The starting design is a 124-residue nanobody set against large ribosomal subunit protein uL13 from Thermoprotei.

Target: MSQADVVIIDATNQILGRMCSKVVNLLKEGKKVYIVNAEKAVISGPKARVVEGYKLLFTVGTLFNPYKQGIRRPRSPINIVKRTIRGMLPKTPKGLRMLKNVKVYIGVPKELEGKQTLRFEDADVKRLKGKYITVEELAKEMGWNAYVKPAK

Starting binder: EVQLVESGGGLVQPGGSLRLSCAASGRISSNGAFGWYRQAPGKGRELVAGISVRNGGTGYADSVKGRFTISRDNAKNTLYLQMNSLRPEDTAVYYCAFLRVSYGRGDYLMSLYWGQGTLVTVSS

Modelled complex:
Amino acid sequence: MSQADVVIIDATNQILGRMCSKVVNLLKEGKKVYIVNAEKAVISGPKARVVEGYKLLFTVGTLFNPYKQGIRRPRSPINIVKRTIRGMLPKTPKGLRMLKNVKVYIGVPKELEGKQTLRFEDADVKRLKGKYITVEELAKEMGWNAYVKPAK
Amino acid sequence: EVQLVESGGGLVQPGGSLRLSCAASGRISSNGAFGWYRQAPGKGRELVAGISVRNGGTGYADSVKGRFTISRDNAKNTLYLQMNSLRPEDTAVYYCAFLRVSYGRGDYLMSLYWGQGTLVTVSS
């Protein structure tokens, strides 16, 4: 019926924090948000600083997983983006419901191919004056492997 | 804007114990985290233990789990690392770190501040 309640965001070359702030505003408006190309978002800062900071953040165990079975898993671009959004939402049942209204993808899933996407001009990587890395680079430094298949 | 000063390093025999301290000053945000890192000779710097400012949740590297305990005294703004059952492979310069998490303008989600380091030598 109405697609006014759904927004598809292309994260390519979007500054992660700025993009996620915009996504939070859309969630507060009651929108459902799909984020594609999450691995192509960028994070400001020198690579070593960004990587070591995220390692500390994920080590302290305050991630979005409410179950204590939290198995050691490489941090994917999906987790990195959702963690950022979660950090900007209230830690209430309402905030948790908003988080369920965002879906994050690596690349573009088949069901979203060809659909119109939005970008935020004020979140474009050209607004950065210093070093940056992609979310993909960060994830790989944290042990994520885009190609599954560890030998047994 | 955040300053960190480590102390408590020294020479200790294998099996011994040592307590490191880190005095923190400046603006400590509630959504940040403290950590201890170490750098052994010829190796990269590695995260040893972390603690969340907001809820006190902790995490440890596998190599130190069960032997090291991270803790924090909020009133003194001081971070501790209790190191027990020390081994020669624990020899390293130990660094206190603070991760500030910022969701403001979005140019920078996190800032990582470092202390100067304190040397721990575990040797007979």

Every structure and outcome here is computed, with no binding measurement behind it. Numbering runs sequentially along each chain, and residues are the binder's unless marked as the target's.

CDR3 lays Leu99, Tyr103, Leu109 and Met110 against the target's helices, while Asp107 pairs with target Arg18. Ala33 in CDR1, Ser52 in CDR2 and framework Tyr37 and Leu47 line the helix running from target Glu52 to Val60.

Problem: Asn55 in CDR2 grazes target Thr62, and Arg105 in CDR3 has no steady partner. True or false: p.Asn55Arg/p.Arg105Asp strengthens binding.

Solution: True, predicted binding improves, and this variant becomes the running best. Arg55 rests on target Pro66, and Asp105 makes a backbone hydrogen bond to target Arg18. An acid plausibly suits that basic neighbour, though either edit could be responsible.

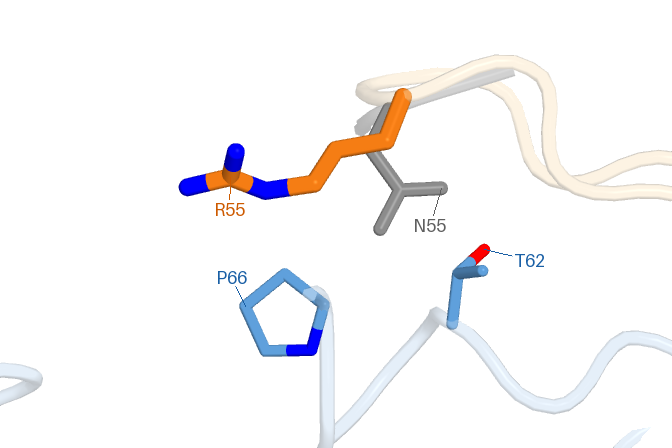
The p.Asn55Arg edit near target Thr62 and Pro66, with the old side chain gray, the new orange and the target blue. Dashes in these pictures mark polar contacts in a single prediction; the text goes by what most predictions agree on, which may be fewer bonds.

Problem: Phe34 in CDR1 brushes target Leu56, and Tyr103 covers target Gly87 and Met88. Would p.Phe34Met/p.Tyr103His lose grip?

Solution: Yes, the modelled grip loosens. The pose shifts, and His103 keeps only target Met88, perhaps because its smaller, more polar ring covers the patch poorly.

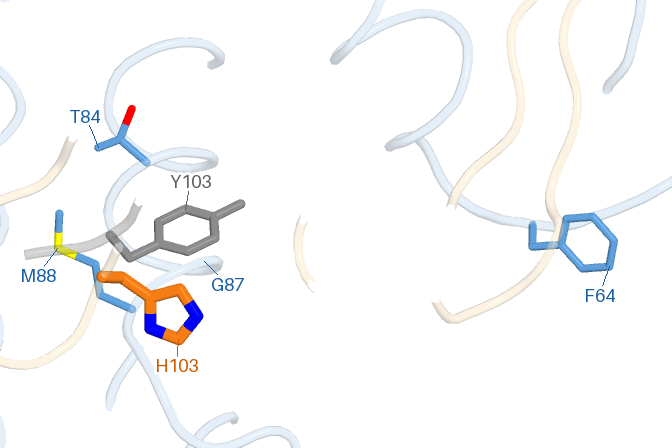
The p.Tyr103His edit near target Gly87 and Met88.

Problem: Gly32 in CDR1 has no lasting contact, and Gly57 in CDR2 skims target Val60. Does p.Gly32Trp/p.Gly57Tyr make a weaker binder?

Solution: Yes, much weaker in the prediction. Neither ring gains a real contact, and Leu109 leaves target Leu16 as the binder moves. The added bulk may disturb the loops.

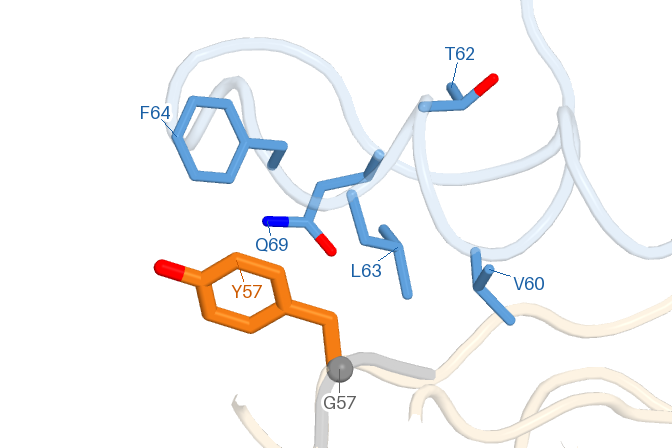
The p.Gly57Tyr edit near target Val60 and Thr62.

Problem: Gly50 in CDR2 lightly meets target Leu56 and Val60, and Leu112 in CDR3 leans on target Glu52. True or false: p.Gly50Asn/p.Leu112Lys strengthens binding.

Solution: False; predicted binding is far weaker. The binder cannot be placed reliably, so no contacts explain the loss.

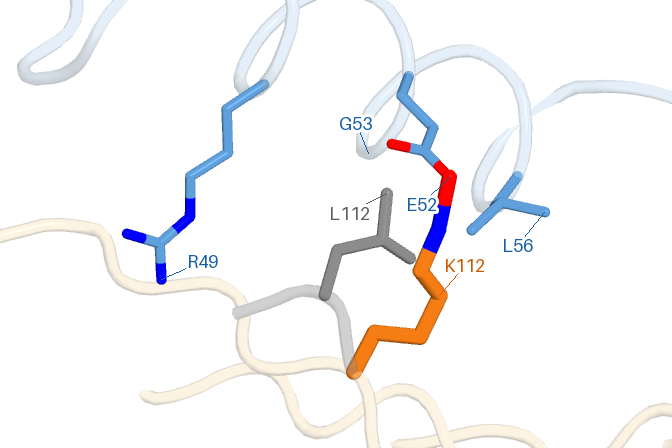
The p.Leu112Lys edit near target Arg49 and Glu52.

Problem: Ser52 sits against target Val60. In CDR3, Ser102 lacks a steady partner and Gly106 grazes target Gly17 and Arg18. Would p.Ser52Ala/p.Ser102Arg/p.Gly106Thr lose grip?

Solution: No, the computed grip tightens, and all three edits carry forward. Ala52 keeps target Val60, Arg102 stays free, Thr106 also brushes target Ile15, and Leu112 gains target Gly53. Alanine may suit the nonpolar valine better, but its share is not isolated.

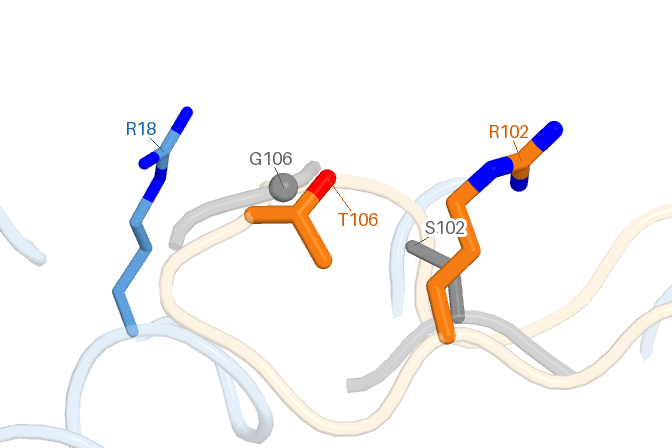
The p.Ser102Arg/p.Gly106Thr edits with target Arg18.

Problem: Leu99 nestles against target Gly53, Leu56 and Leu57. Asp105 now salt-bridges target Arg18 and touches target Ser21. Does p.Leu99Trp/p.Asp105Gly make a weaker binder?

Solution: Yes, a far weaker one is predicted, with no dependable pose. Tryptophan may crowd the helix, while glycine gives up the charge pair.

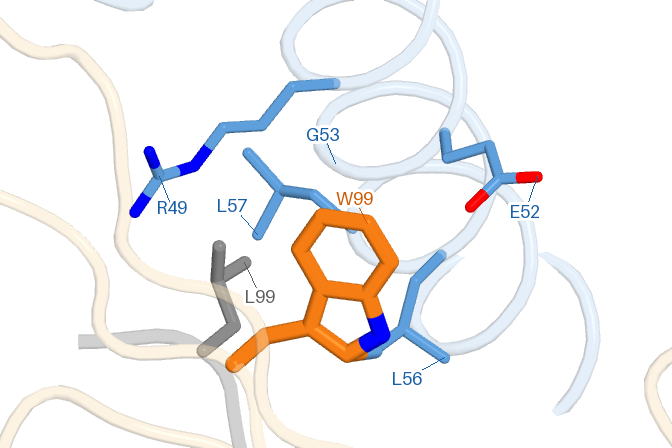
The p.Leu99Trp edit near target Gly53, Leu56 and Leu57.

Problem: Leu99 and Asp105 start from those same contacts. True or false: p.Leu99Pro/p.Asp105Ser strengthens binding.

Solution: False; modelled binding falls sharply. Neither new residue holds the target, and in the altered pose Tyr37 loses target Glu52 and Leu56. Proline probably lacks leucine's reach and may distort the base of CDR3.

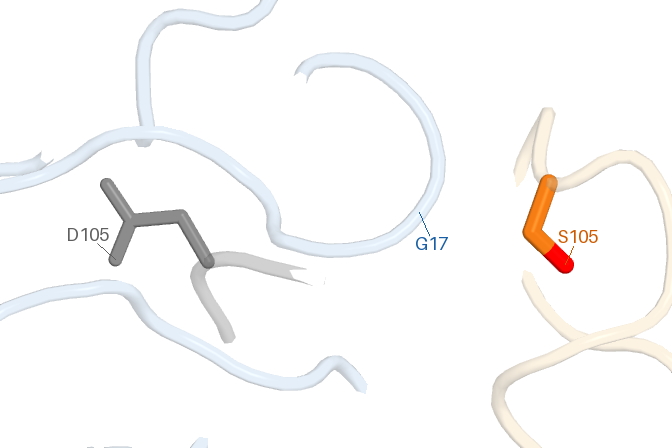
The p.Asp105Ser edit near target Gly17, with the old binder overlaid on the new pose.

Problem: Gly50 skims target Leu56 and Val60, and Tyr108 in CDR3 rests on target Ser44. Would p.Gly50Lys/p.Tyr108Phe lose grip?

Solution: Yes, the predicted grip loosens greatly. Lys50 reaches target Leu56 and Phe64, but Ala33 and Tyr37 slide off that leucine and Phe108 disengages. The long lysine may wedge the binder out of position.

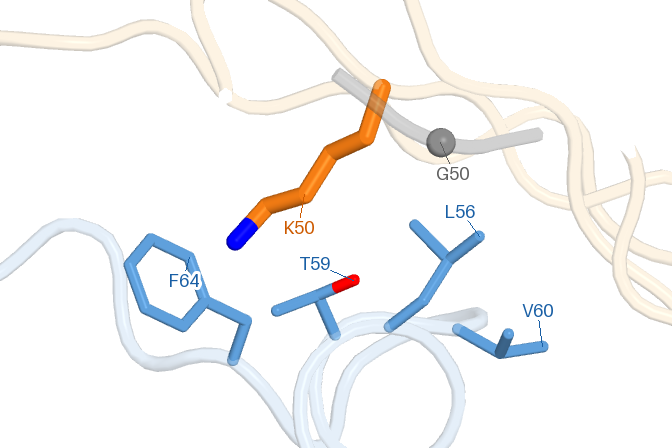
The p.Gly50Lys edit near target Leu56 and Phe64.

Problem: Asp105 holds target Arg18 and Ser21, while Thr106 only brushes target Ile15, Gly17 and Arg18. Does p.Asp105Thr/p.Thr106Leu make a weaker binder?

Solution: Yes, weaker as computed. Thr105 loses contact, while Leu106 lies against target Arg18 and takes over the backbone hydrogen bond. That apparently cannot replace the salt bridge.

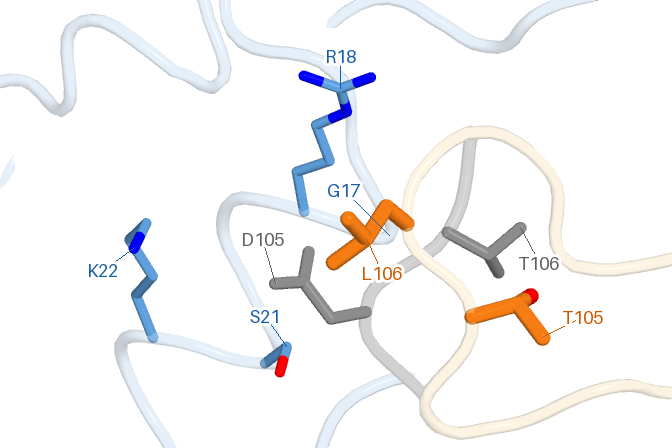
The p.Asp105Thr/p.Thr106Leu edits near target Arg18 and Ser21.

Problem: Phe34 and Gly50 graze target Leu56, which Leu99 contacts firmly. True or false: p.Phe34Tyr/p.Gly50Ser/p.Leu99Phe strengthens binding.

Solution: False; expected binding is much weaker. Tyr34 stays marginal, Ser50 hydrogen-bonds to target Thr59, and Phe99 trades target Leu56 for target Tyr54. The binder shifts and Ala33 loses target Val60, suggesting little room for larger side chains.

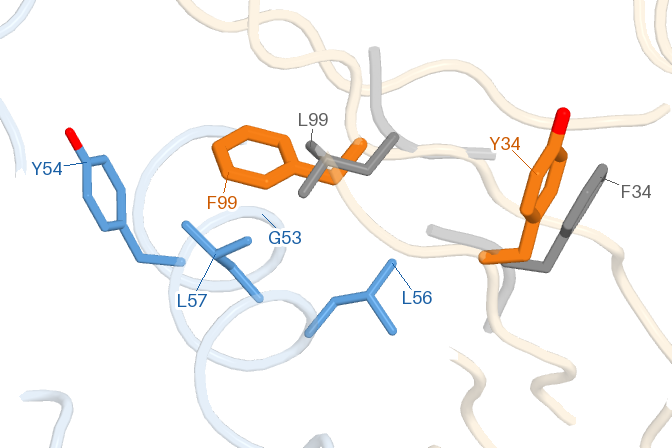
The p.Phe34Tyr/p.Leu99Phe edits near target Tyr54, Leu56 and Leu57.

Problem: Tyr103 covers target Gly87 and Met88, and Thr106 skims the area around target Arg18. Would p.Tyr103Asp/p.Thr106Val lose grip?

Solution: Yes, the modelled grip loosens. Val106 settles against target Gly17 and Arg18, but Asp103 finds no partner. A short acid probably suits this nonpolar patch poorly.

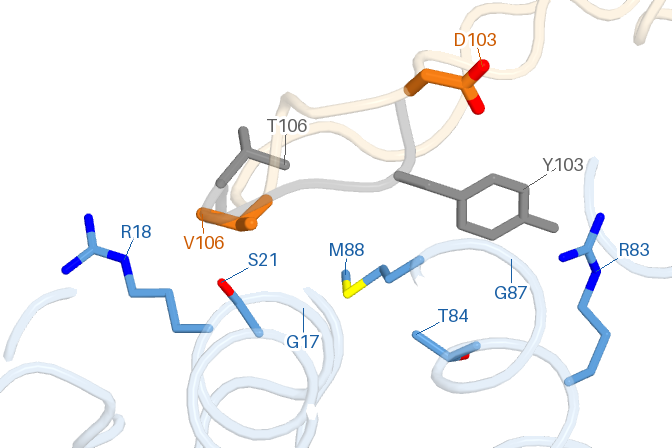
The p.Tyr103Asp/p.Thr106Val edits near target Arg18, Gly87 and Met88.

Problem: Asp107 pairs with target Arg18 and touches target Leu128, while Leu112 lies on target Glu52 and Gly53. Does p.Asp107Asn/p.Leu112Asp make a weaker binder?

Solution: Yes, far weaker by prediction. Asn107 keeps only glancing contacts, and Asp112 swaps leucine's packing for a salt bridge to target Arg49. The new pair seemingly cannot repay those losses, especially near the acidic target Glu52.

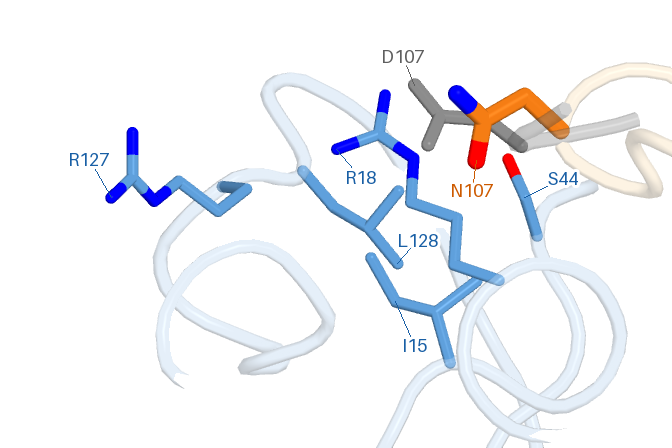
The p.Asp107Asn edit near target Arg18 and Leu128.

Problem: Tyr103 rests on target Gly87 and Met88, and Asp105 holds target Arg18. True or false: p.Tyr103Leu/p.Asp105Gly strengthens binding.

Solution: False; computed binding drops steeply. The pose changes, Leu103 moves to target Phe64, and Gly105 merely grazes target Ser21. CDR3 likely loses two anchors at once.

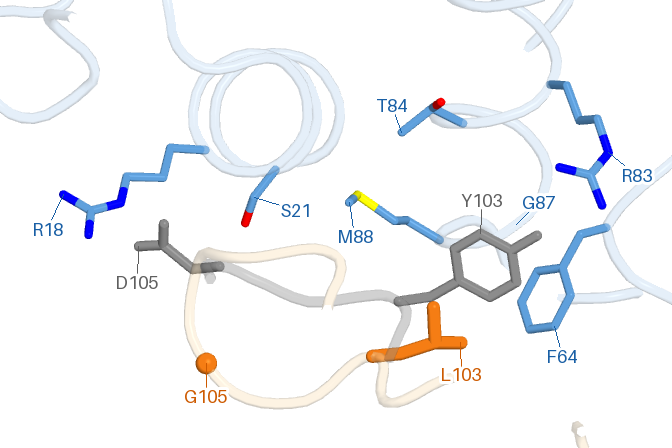
The p.Tyr103Leu/p.Asp105Gly edits near target Arg18, Phe64 and Met88.

Problem: Asp107 salt-bridges target Arg18, and Tyr108 leans on target Ser44. Would p.Asp107Asn/p.Tyr108Asn lose grip?

Solution: No, the predicted grip stays about the same, and the running best stands. Asn107 hydrogen-bonds to target Arg18, while Asn108 lets go. The charge and ring seem dispensable, which points to Asp112 as the main trouble in p.Asp107Asn/p.Leu112Asp.

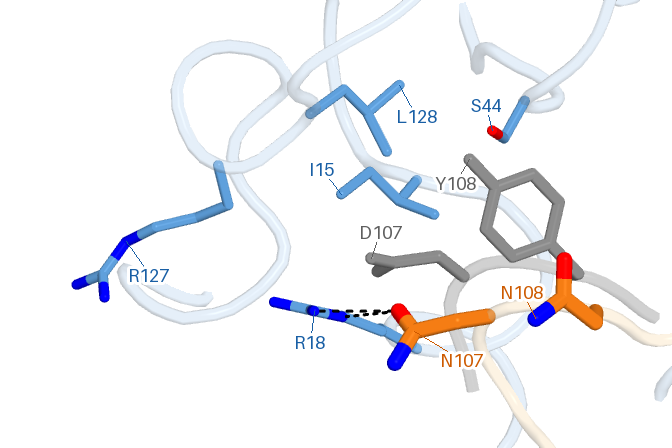
The p.Asp107Asn/p.Tyr108Asn edits near target Arg18 and Ser44.

Problem: Asp105 pairs with target Arg18, which Thr106 only brushes. Does p.Asp105Glu/p.Thr106Tyr make a weaker binder?

Solution: Not weaker, just about equivalent as modelled, so neither edit is kept. Glu105 lies along target Arg18 and salt-bridges target Lys22, while Tyr106 stays peripheral. Either acid appears to serve this basic patch.

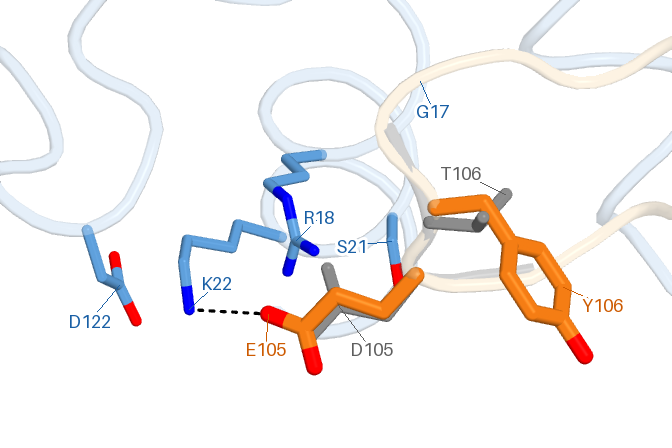
The p.Asp105Glu/p.Thr106Tyr edits near target Arg18 and Lys22.

Problem: Gly50 and Gly57 skim target Val60, and Asp107 pairs with target Arg18. True or false: p.Gly50Leu/p.Gly57Lys/p.Asp107Val strengthens binding.

Solution: False; predicted binding is far weaker, and no trustworthy pose emerges. Crowding at the glycines is a plausible cause, as is valine's inability to hydrogen-bond through its side chain.

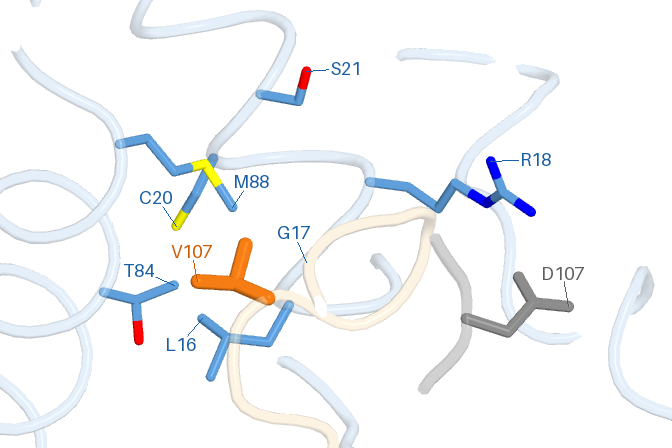
The p.Asp107Val edit near target Gly17 and Arg18, with the variant overlaid on the earlier pose.

Problem: Thr58 in CDR2 grazes target Thr59, and Met110 fits against target Gly53, Tyr54 and Leu57. Would p.Thr58Asn/p.Met110Leu lose grip?

Solution: No, the computed grip tightens, giving a new running best. Both positions keep their partners, and Gly57 gains a backbone-to-backbone hydrogen bond with target Val60. Asn58 may help CDR2 settle, or the less flexible leucine may fit better.

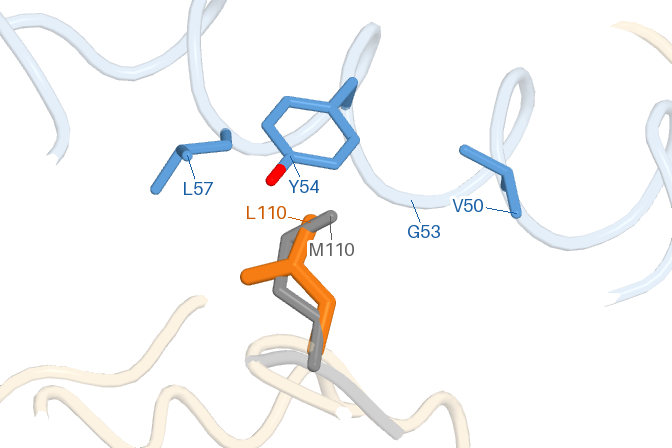
The p.Met110Leu edit near target Gly53, Tyr54 and Leu57.

Problem: Gly59 in CDR2 brushes target Thr59, and Asp105 now salt-bridges both target Arg18 and Lys22. Does p.Gly59Asn/p.Asp105Tyr make a weaker binder?

Solution: Yes, a weaker one is predicted. Asn59 meets target Thr59 more closely, and Tyr105 lies on target Arg18 and Ser21 while hydrogen-bonding to target Asp122. These gains probably fall short of the lost salt bridges.

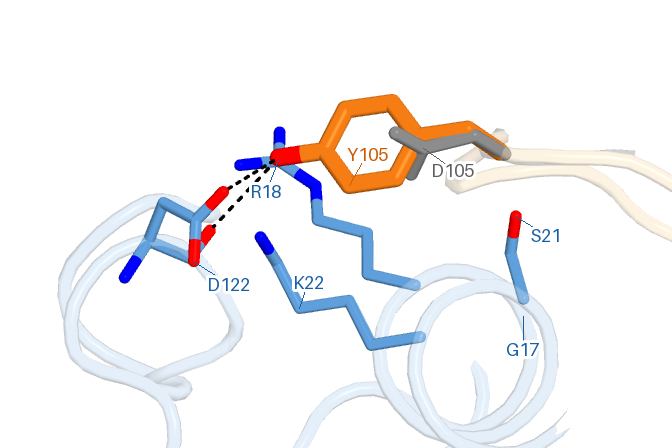
The p.Asp105Tyr edit near target Arg18, Lys22 and Asp122.

The best design overall carries p.Ser52Ala/p.Asn55Arg/p.Thr58Asn/p.Ser102Arg/p.Arg105Asp/p.Gly106Thr/p.Met110Leu. It is predicted to bind far better than the start, with a confidently modelled interface.

Final binder: EVQLVESGGGLVQPGGSLRLSCAASGRISSNGAFGWYRQAPGKGRELVAGIAVRRGGNGYADSVKGRFTISRDNAKNTLYLQMNSLRPEDTAVYYCAFLRVRYGDTDYLLSLYWGQGTLVTVSS

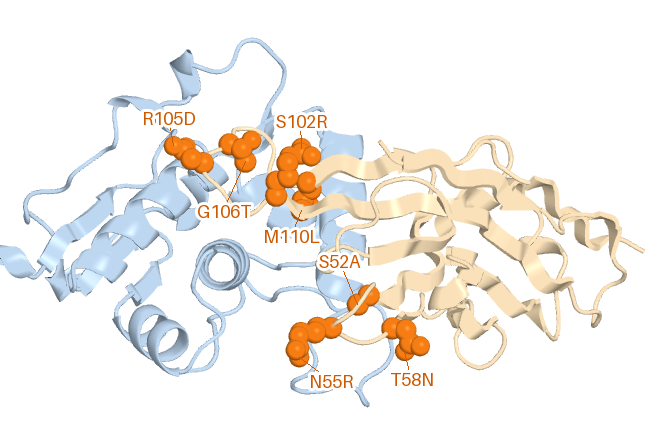
The final complex, with the target pale blue, the binder pale orange and the changed side chains as orange spheres.

The predictions favor a close, mostly nonpolar fit along the helix from target Glu52 to Val60: leucines at binder positions 47, 99, 110 and 112, alanines at 33 and 52, and Tyr37 and Arg45 making polar contacts with target Glu52. They also favor tyrosine at 103 over target Gly87 and Met88, Leu109 against target Leu16 and Gly17, an acid at 105 facing target Arg18 and Lys22, and aspartate or asparagine at 107. Binder positions 106 and 108 appear more forgiving.

They disfavor replacing Gly50 or Gly57, putting an aromatic or proline at 99, charging position 112, and removing Tyr103 or the acid at 105. Because every variant combines edits, each of these preferences remains an inference.